A protein surface that mixes leucines and exposed backbone with charged side chains poses a chemical problem: a binder has to cover the greasy parts without leaving polar groups stranded. Here that surface belonged to a helix-turn-helix protein, possibly a single domain, from an unclassified member of the Dolichocephalovirinae, and the binder was a nanobody. All structures and binding outcomes were computed, and none was measured at the bench.

Target sequence: MPRPIDQRVSDHVGAVVAETREKRGLSRAELARGMGISEVAMHHYEKGNRRITVDNLFTLASLLGKPVSHFYKGLEIEGPAALTPAPRAKVKTSA

Starting nanobody: QVQLQESGGGLVQAGGSLRLSCAASGNSLRNNAMGWYRQAPGKEREFVAAISVLGTTVYADSVKGRFTISRDNAKNTVYLQMNSLKPEDTAVYYCASLQNDYWGQGTQVTVSS

Folding the sequences together gives this model.
Amino acid sequence: MPRPIDQRVSDHVGAVVAETREKRGLSRAELARGMGISEVAMHHYEKGNRRITVDNLFTLASLLGKPVSHFYKGLEIEGPAALTPAPRAKVKTSA
Amino acid sequence: QVQLQESGGGLVQAGGSLRLSCAASGNSLRNNAMGWYRQAPGKEREFVAAISVLGTTVYADSVKGRFTISRDNAKNTVYLQMNSLKPEDTAVYYCASLQNDYWGQGTQVTVSS
């Protein structure tokens, strides 16, 4: 079974793949054939039941005409606020 | 930006062949996924074929085995070779740049029985 974070990522990326494919007017079977995979494998990718390999994601992005980052849109990595340099004399009082 | 112009349409008898061209001006198509769509009278525009930046192709079920999409980056042109044409292939054919949502003006293909 995938870890909880893997499942959230897989669900999100799969949903964006399905949405983007539908906007392009491709059936699941048509896209799967273009990728050289089975329609069942494509279904599992779209449902988040199977992790998409990095090379398959690249191929999907290429076929759908989107940058790879498109499939992560709306999926936030916890911000590295501790990595952002603090301004010096930054905070002054409220009140 | 890129302008797309289709050509090569016309009247052809069933069983015949046509080759459509989609020439781009303005910018190179080298880094764009390209597609062909068609729209028959009274119907919604439907997917026909696409070619990725890497040259991987995908086809609608209705045209697989009969149509071939290709690209010539040196000529900044995408092609659709249409063989074994059927009356149901009659439509206006549109070339599209998928990353930019740019569309050509279309070329009419009419297949008579």

Numbering ran sequentially along each chain, with no antibody scheme. In the starting model, the binder's CDR2 lay across the target's helices, while CDR3 reached target Arg24 and Gly65. The binder's framework met target residues from Arg24 to Arg33. Each design was made from the best sequence so far, called the parent sequence, and compared with it.

Binding was first evaluated for Ala33Val, which was predicted to hurt it. The binder's Ala33, in CDR1, had only grazed target Ser62 and Gly65, and with valine the complex could not be modelled reliably. The branched side chain may have been awkward in this setting, and the parent sequence was retained.

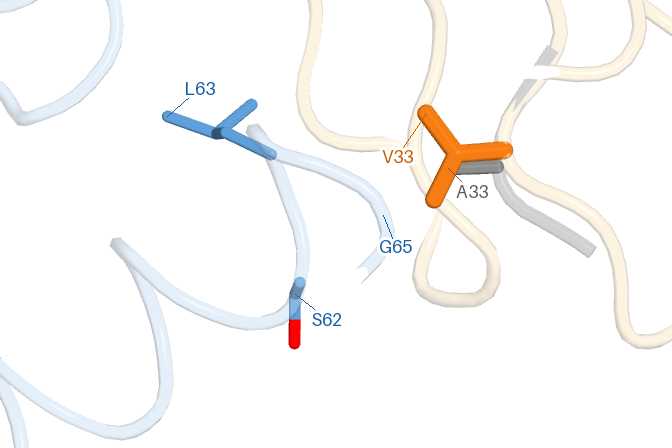
Ala33Val beside target Ser62, Leu63 and Gly65, with the old side chain gray, the new one orange and target residues blue. The close-ups each come from a single predicted structure, whose polar contacts are dashed; a bond that most other predictions lack is treated as absent in the text.

Thr57Leu together with Leu98Asn was flagged as a possible affinity loss. The binder's Thr57, in CDR2, had brushed target Gly34, while its Leu98, in CDR3, had made a backbone hydrogen bond to target Arg24. No dependable pose emerged, and neither mutation could be blamed alone.

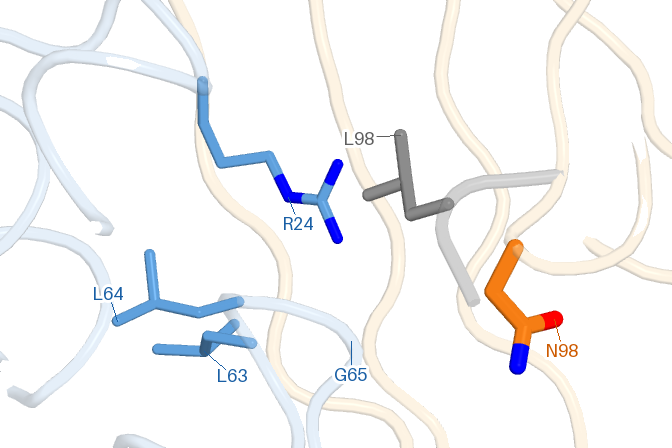
Leu98Asn, laid onto the parent's pose, with target Arg24, Leu63, Leu64 and Gly65.

Given Leu98Gly alone, the design was expected to fall short of the parent sequence. Its placement on the target became uncertain. Glycine could in principle make the same backbone bond, so the loss suggested that leucine's side chain filled useful space or steadied the loop.

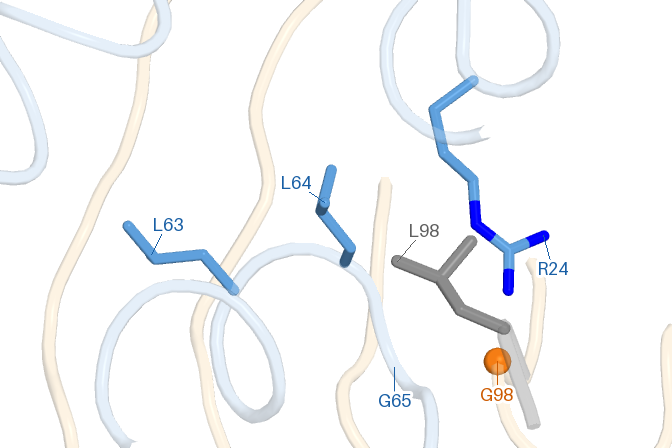
Leu98Gly, overlaid on the parent's pose, near target Arg24, Leu63, Leu64 and Gly65.

The Tyr59Leu design, modelled with the target, seemed no different as a binder. This CDR2 position hydrogen-bonded to target Arg33 through its backbone both before and after, which probably made the aromatic ring dispensable. The mutation was not carried forward.

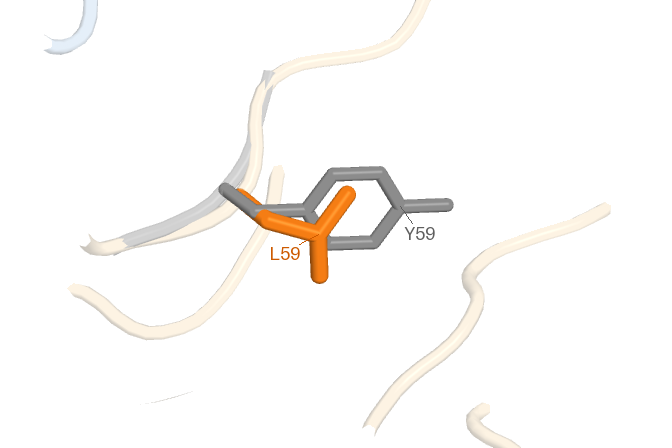
Tyr59Leu, with no target residue close enough to be drawn.

As for Ser52Gln with Leu98Ser, the nanobody ended up with weaker predicted binding. Its Ser52, in CDR2, had rested against target Ser62 and Leu63, but the new design had no trustworthy pose. Losing Leu98 might have been enough, so this said little about glutamine.

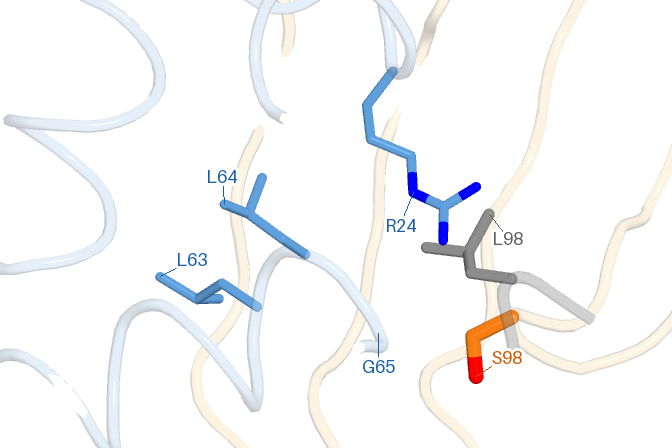
Leu98Ser, placed on the parent's pose, with target Arg24, Leu63, Leu64 and Gly65.

Leu98Val was evaluated next and was predicted to impair binding. Where leucine had held its backbone against target Arg24, valine gave no reliable arrangement. Valine is hydrophobic but shorter, so greasiness alone apparently did not suffice.

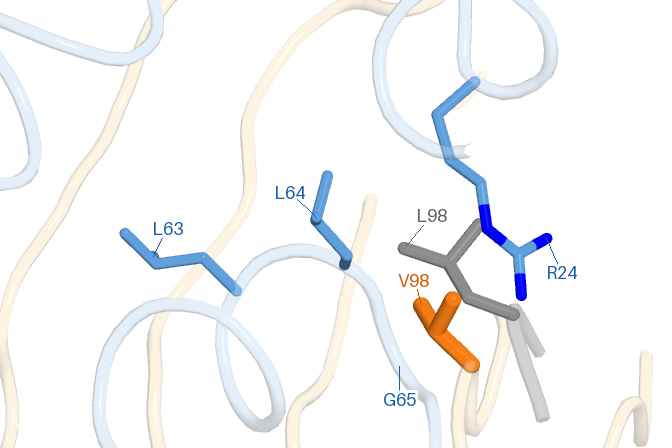
Leu98Val near target Arg24, Leu63, Leu64 and Gly65.

Leu98Ile drew a flag for a possible drop in affinity, and it too left the pose unresolved. Isoleucine matches leucine in size but branches closer to the backbone. Together, the replacements suggested that the position needed leucine's particular shape, and the starting sequence remained the parent.

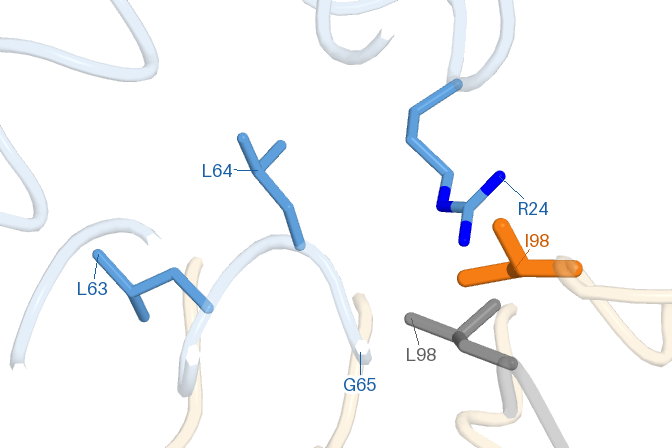
Leu98Ile near target Arg24, Leu63, Leu64 and Gly65.

With Ala50Leu, the design was expected to surpass the parent sequence. The binder's Ala50, in CDR2, had made no consistent contact, whereas leucine reached target Leu26, plausibly burying hydrophobic surface that a methyl group could not cover. Binder Phe47 also gained contact with target Glu30, and binder Leu54 with target Ser62. This design became the parent sequence.

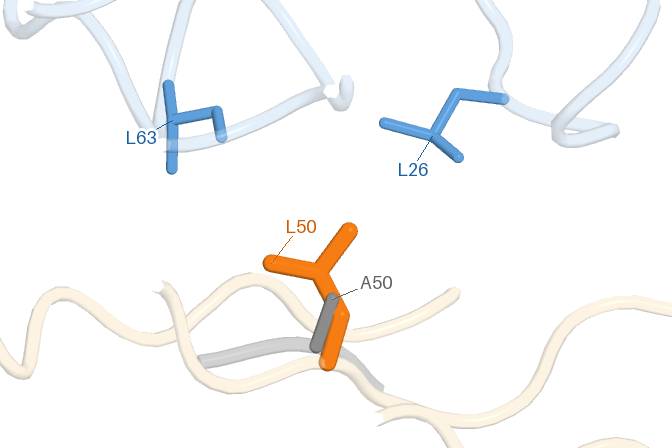
Ala50Leu with target Leu26 and Leu63.

The design combining Ala33Gln and Leu54His appeared in the model to be a weaker binder. Gln33 hydrogen-bonded to the backbone of target Ser62 and lay against that residue and Gly65. However, His54 in CDR2 kept only the contact with target Phe58, giving up Ser62, and binder Ser52 lost a hydrogen bond it had made to Ser62 in the parent. The new bond may merely have displaced an old one, though the two mutations could not be separated.

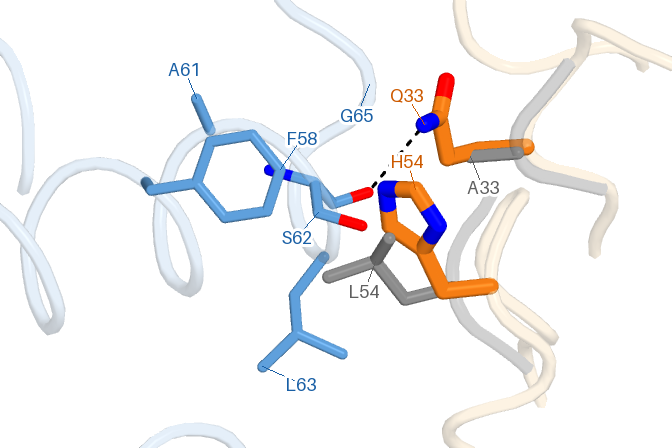
Ala33Gln and Leu54His with target Phe58, Ala61, Ser62, Leu63 and Gly65.

As for Ala33Val with Gln99Asn, predicted binding improved. Val33 settled against target Gly65, which the shorter amide at CDR3 position 99 also continued to touch. Meanwhile binder Ser52 lost its hydrogen bond to target Ser62 and its packing against Leu63, and binder Leu54 left target Phe58. These contacts did not explain the gain. Both mutations entered the parent sequence, even though Ala33Val had fared worse in the starting background.

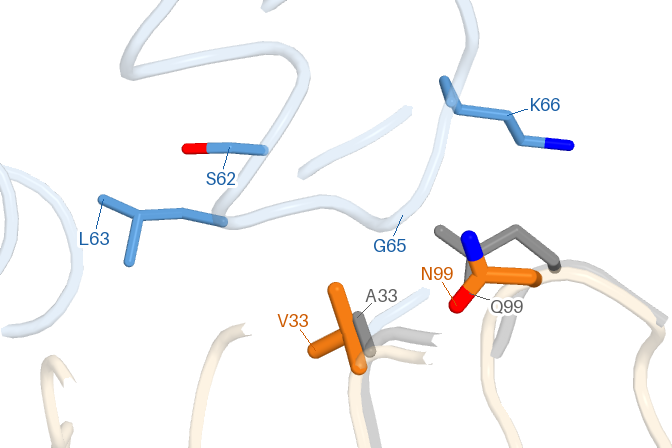
Ala33Val and Gln99Asn with target Ser62, Leu63, Gly65 and Lys66.

Evaluation of Ser52Leu predicted that it hurt binding badly. The binder's serine had by now only skimmed target Ser62 and Leu63, and leucine left no credible pose. A bulky side chain unable to hydrogen-bond probably suited the target's serine hydroxyl poorly.

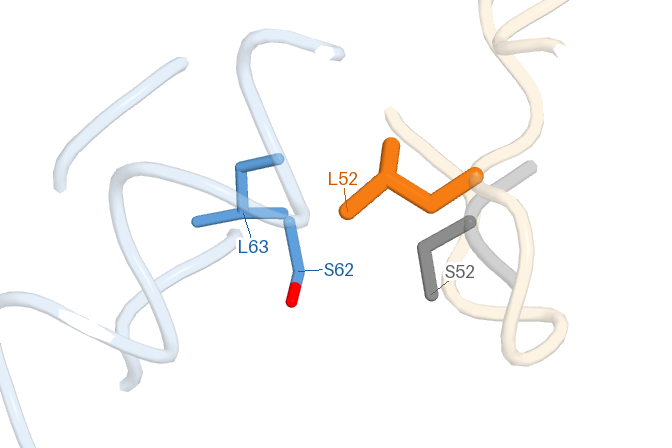
Ser52Leu with target Ser62 and Leu63.

Val33Ile was flagged for a possible large affinity loss. The binder's valine had sat against target Gly65, but the isoleucine design could not be placed with confidence. Glycine lets a partner approach the backbone closely, and there may have been no room for an extra carbon in that shape.

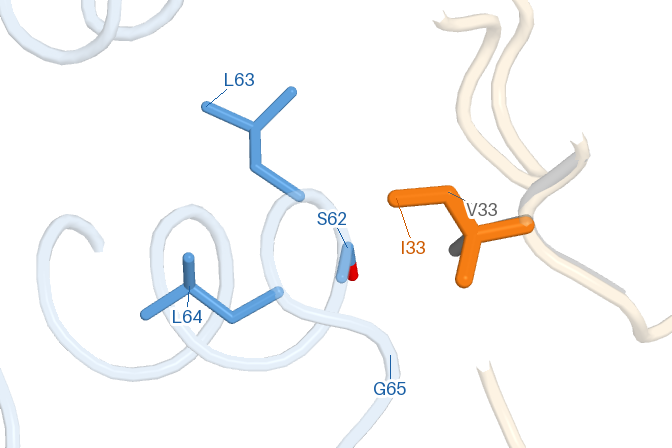
Val33Ile with target Ser62, Leu63, Leu64 and Gly65.

Given Asn99Asp, the design was expected to bind less well than the parent sequence. Both side chains touched target Gly65, so the contacts offered no explanation. Because the two are nearly identical in shape, the likely cost was placing a negative charge against the target's backbone.

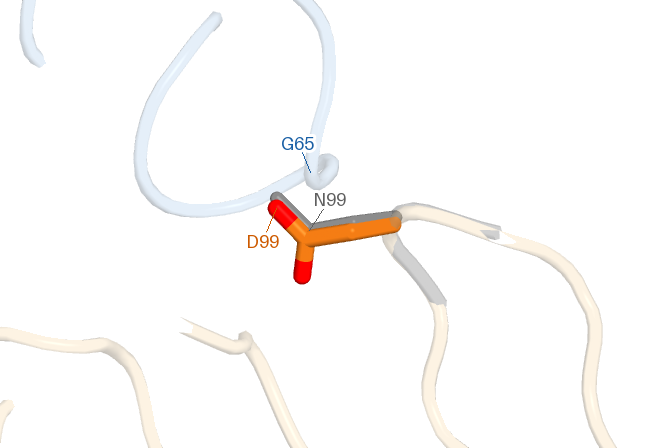
Asn99Asp with target Gly65.

The Val33Ala design, modelled in complex, seemed to bind about as well as its parent. Alanine only grazed target Ser62, Leu63 and Gly65, but binder Ser52 regained its packing against Ser62 and Leu63, and binder Leu54 returned to target Phe58. Since valine could be removed without clear cost, the earlier paired gain probably came mainly from Asn99. The parent sequence kept Val33.

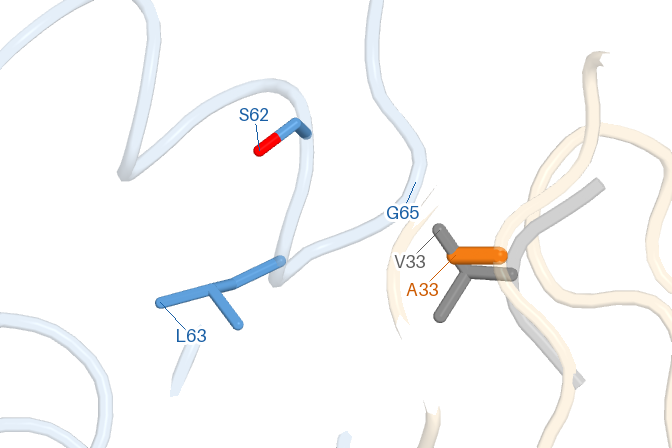
Val33Ala with target Ser62, Leu63 and Gly65.

With Ser52Asn, the nanobody ended up binding better in the prediction. Where serine had made only glancing contact, asparagine hydrogen-bonded to target Ser62 and nestled against it and Leu63. Binder Val58 also gained contact with target Leu63. Asparagine is shaped much like leucine, so their opposite outcomes pointed to the value of the polar amide. The mutation was carried forward.

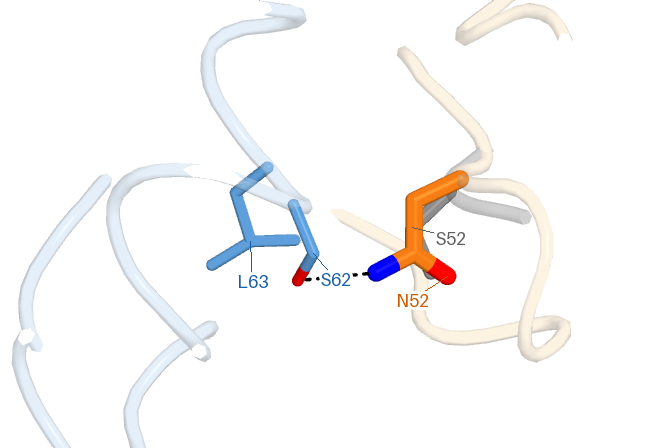
Ser52Asn with target Ser62 and Leu63.

Binding was evaluated for Thr56Met, which was predicted to help. The binder's threonine, in CDR2, had touched target Leu63, and methionine kept that contact while reaching target Thr59. Its long, flexible side chain presumably covered more of the helix. Binder Val33 also picked up target Leu63, Val58 picked up Leu26, and Asp61 picked up Glu30. This mutation was kept.

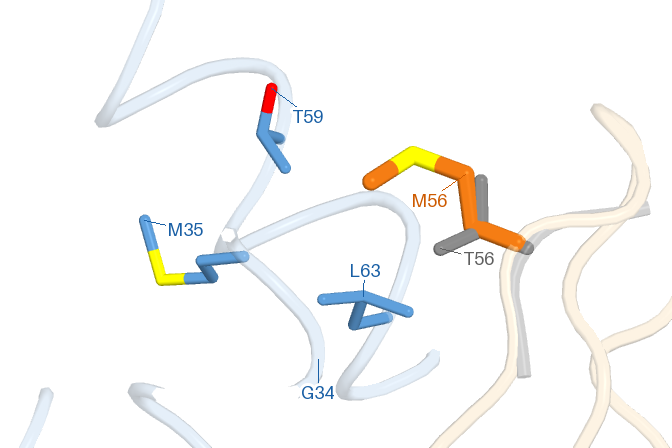
Thr56Met with target Gly34, Met35, Thr59 and Leu63.

The best design overall thus carried Ala33Val, Ala50Leu, Ser52Asn, Thr56Met and Gln99Asn. It was predicted to bind far better than the start, through a confidently modelled interface.

Final nanobody: QVQLQESGGGLVQAGGSLRLSCAASGNSLRNNVMGWYRQAPGKEREFVALINVLGMTVYADSVKGRFTISRDNAKNTVYLQMNSLKPEDTAVYYCASLNNDYWGQGTQVTVSS

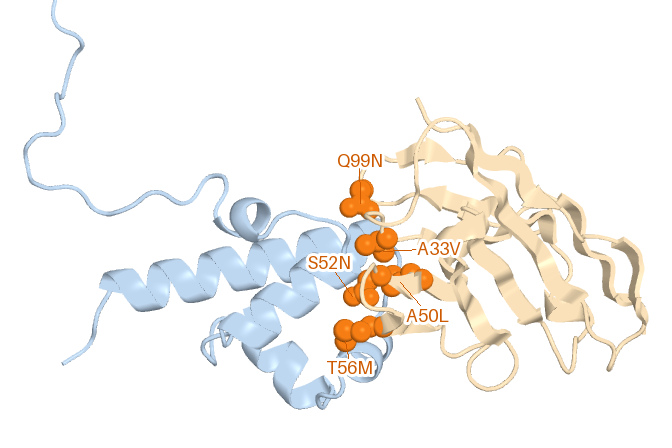
The final complex, with the target pale blue, the binder pale orange and side chains that differ from the start as orange spheres.

The predictions favored a binder that covered target Leu26 and Leu63 with hydrophobic side chains, supplied by Phe47, Leu50, Met56 and Val58. At the edge of that patch they favored short, neutral amides: binder Asn52 to hydrogen-bond with target Ser62, and Asn99 beside target Gly65. Binder position 33 accommodated alanine or valine once Leu50 and Asn99 were present.

Target Arg24 was held by the backbone of binder Leu98, a salt bridge from Asp101 and a hydrogen bond from Tyr37 to the arginine's backbone. Target Arg33 met binder Asp61 and the backbone of position 59, where tyrosine and leucine served about equally. Of these anchoring positions, only 59 and 98 were varied. The predictions argued against replacing Leu98, even with isoleucine, and against leucine at binder position 52, isoleucine at 33 and aspartate at 99.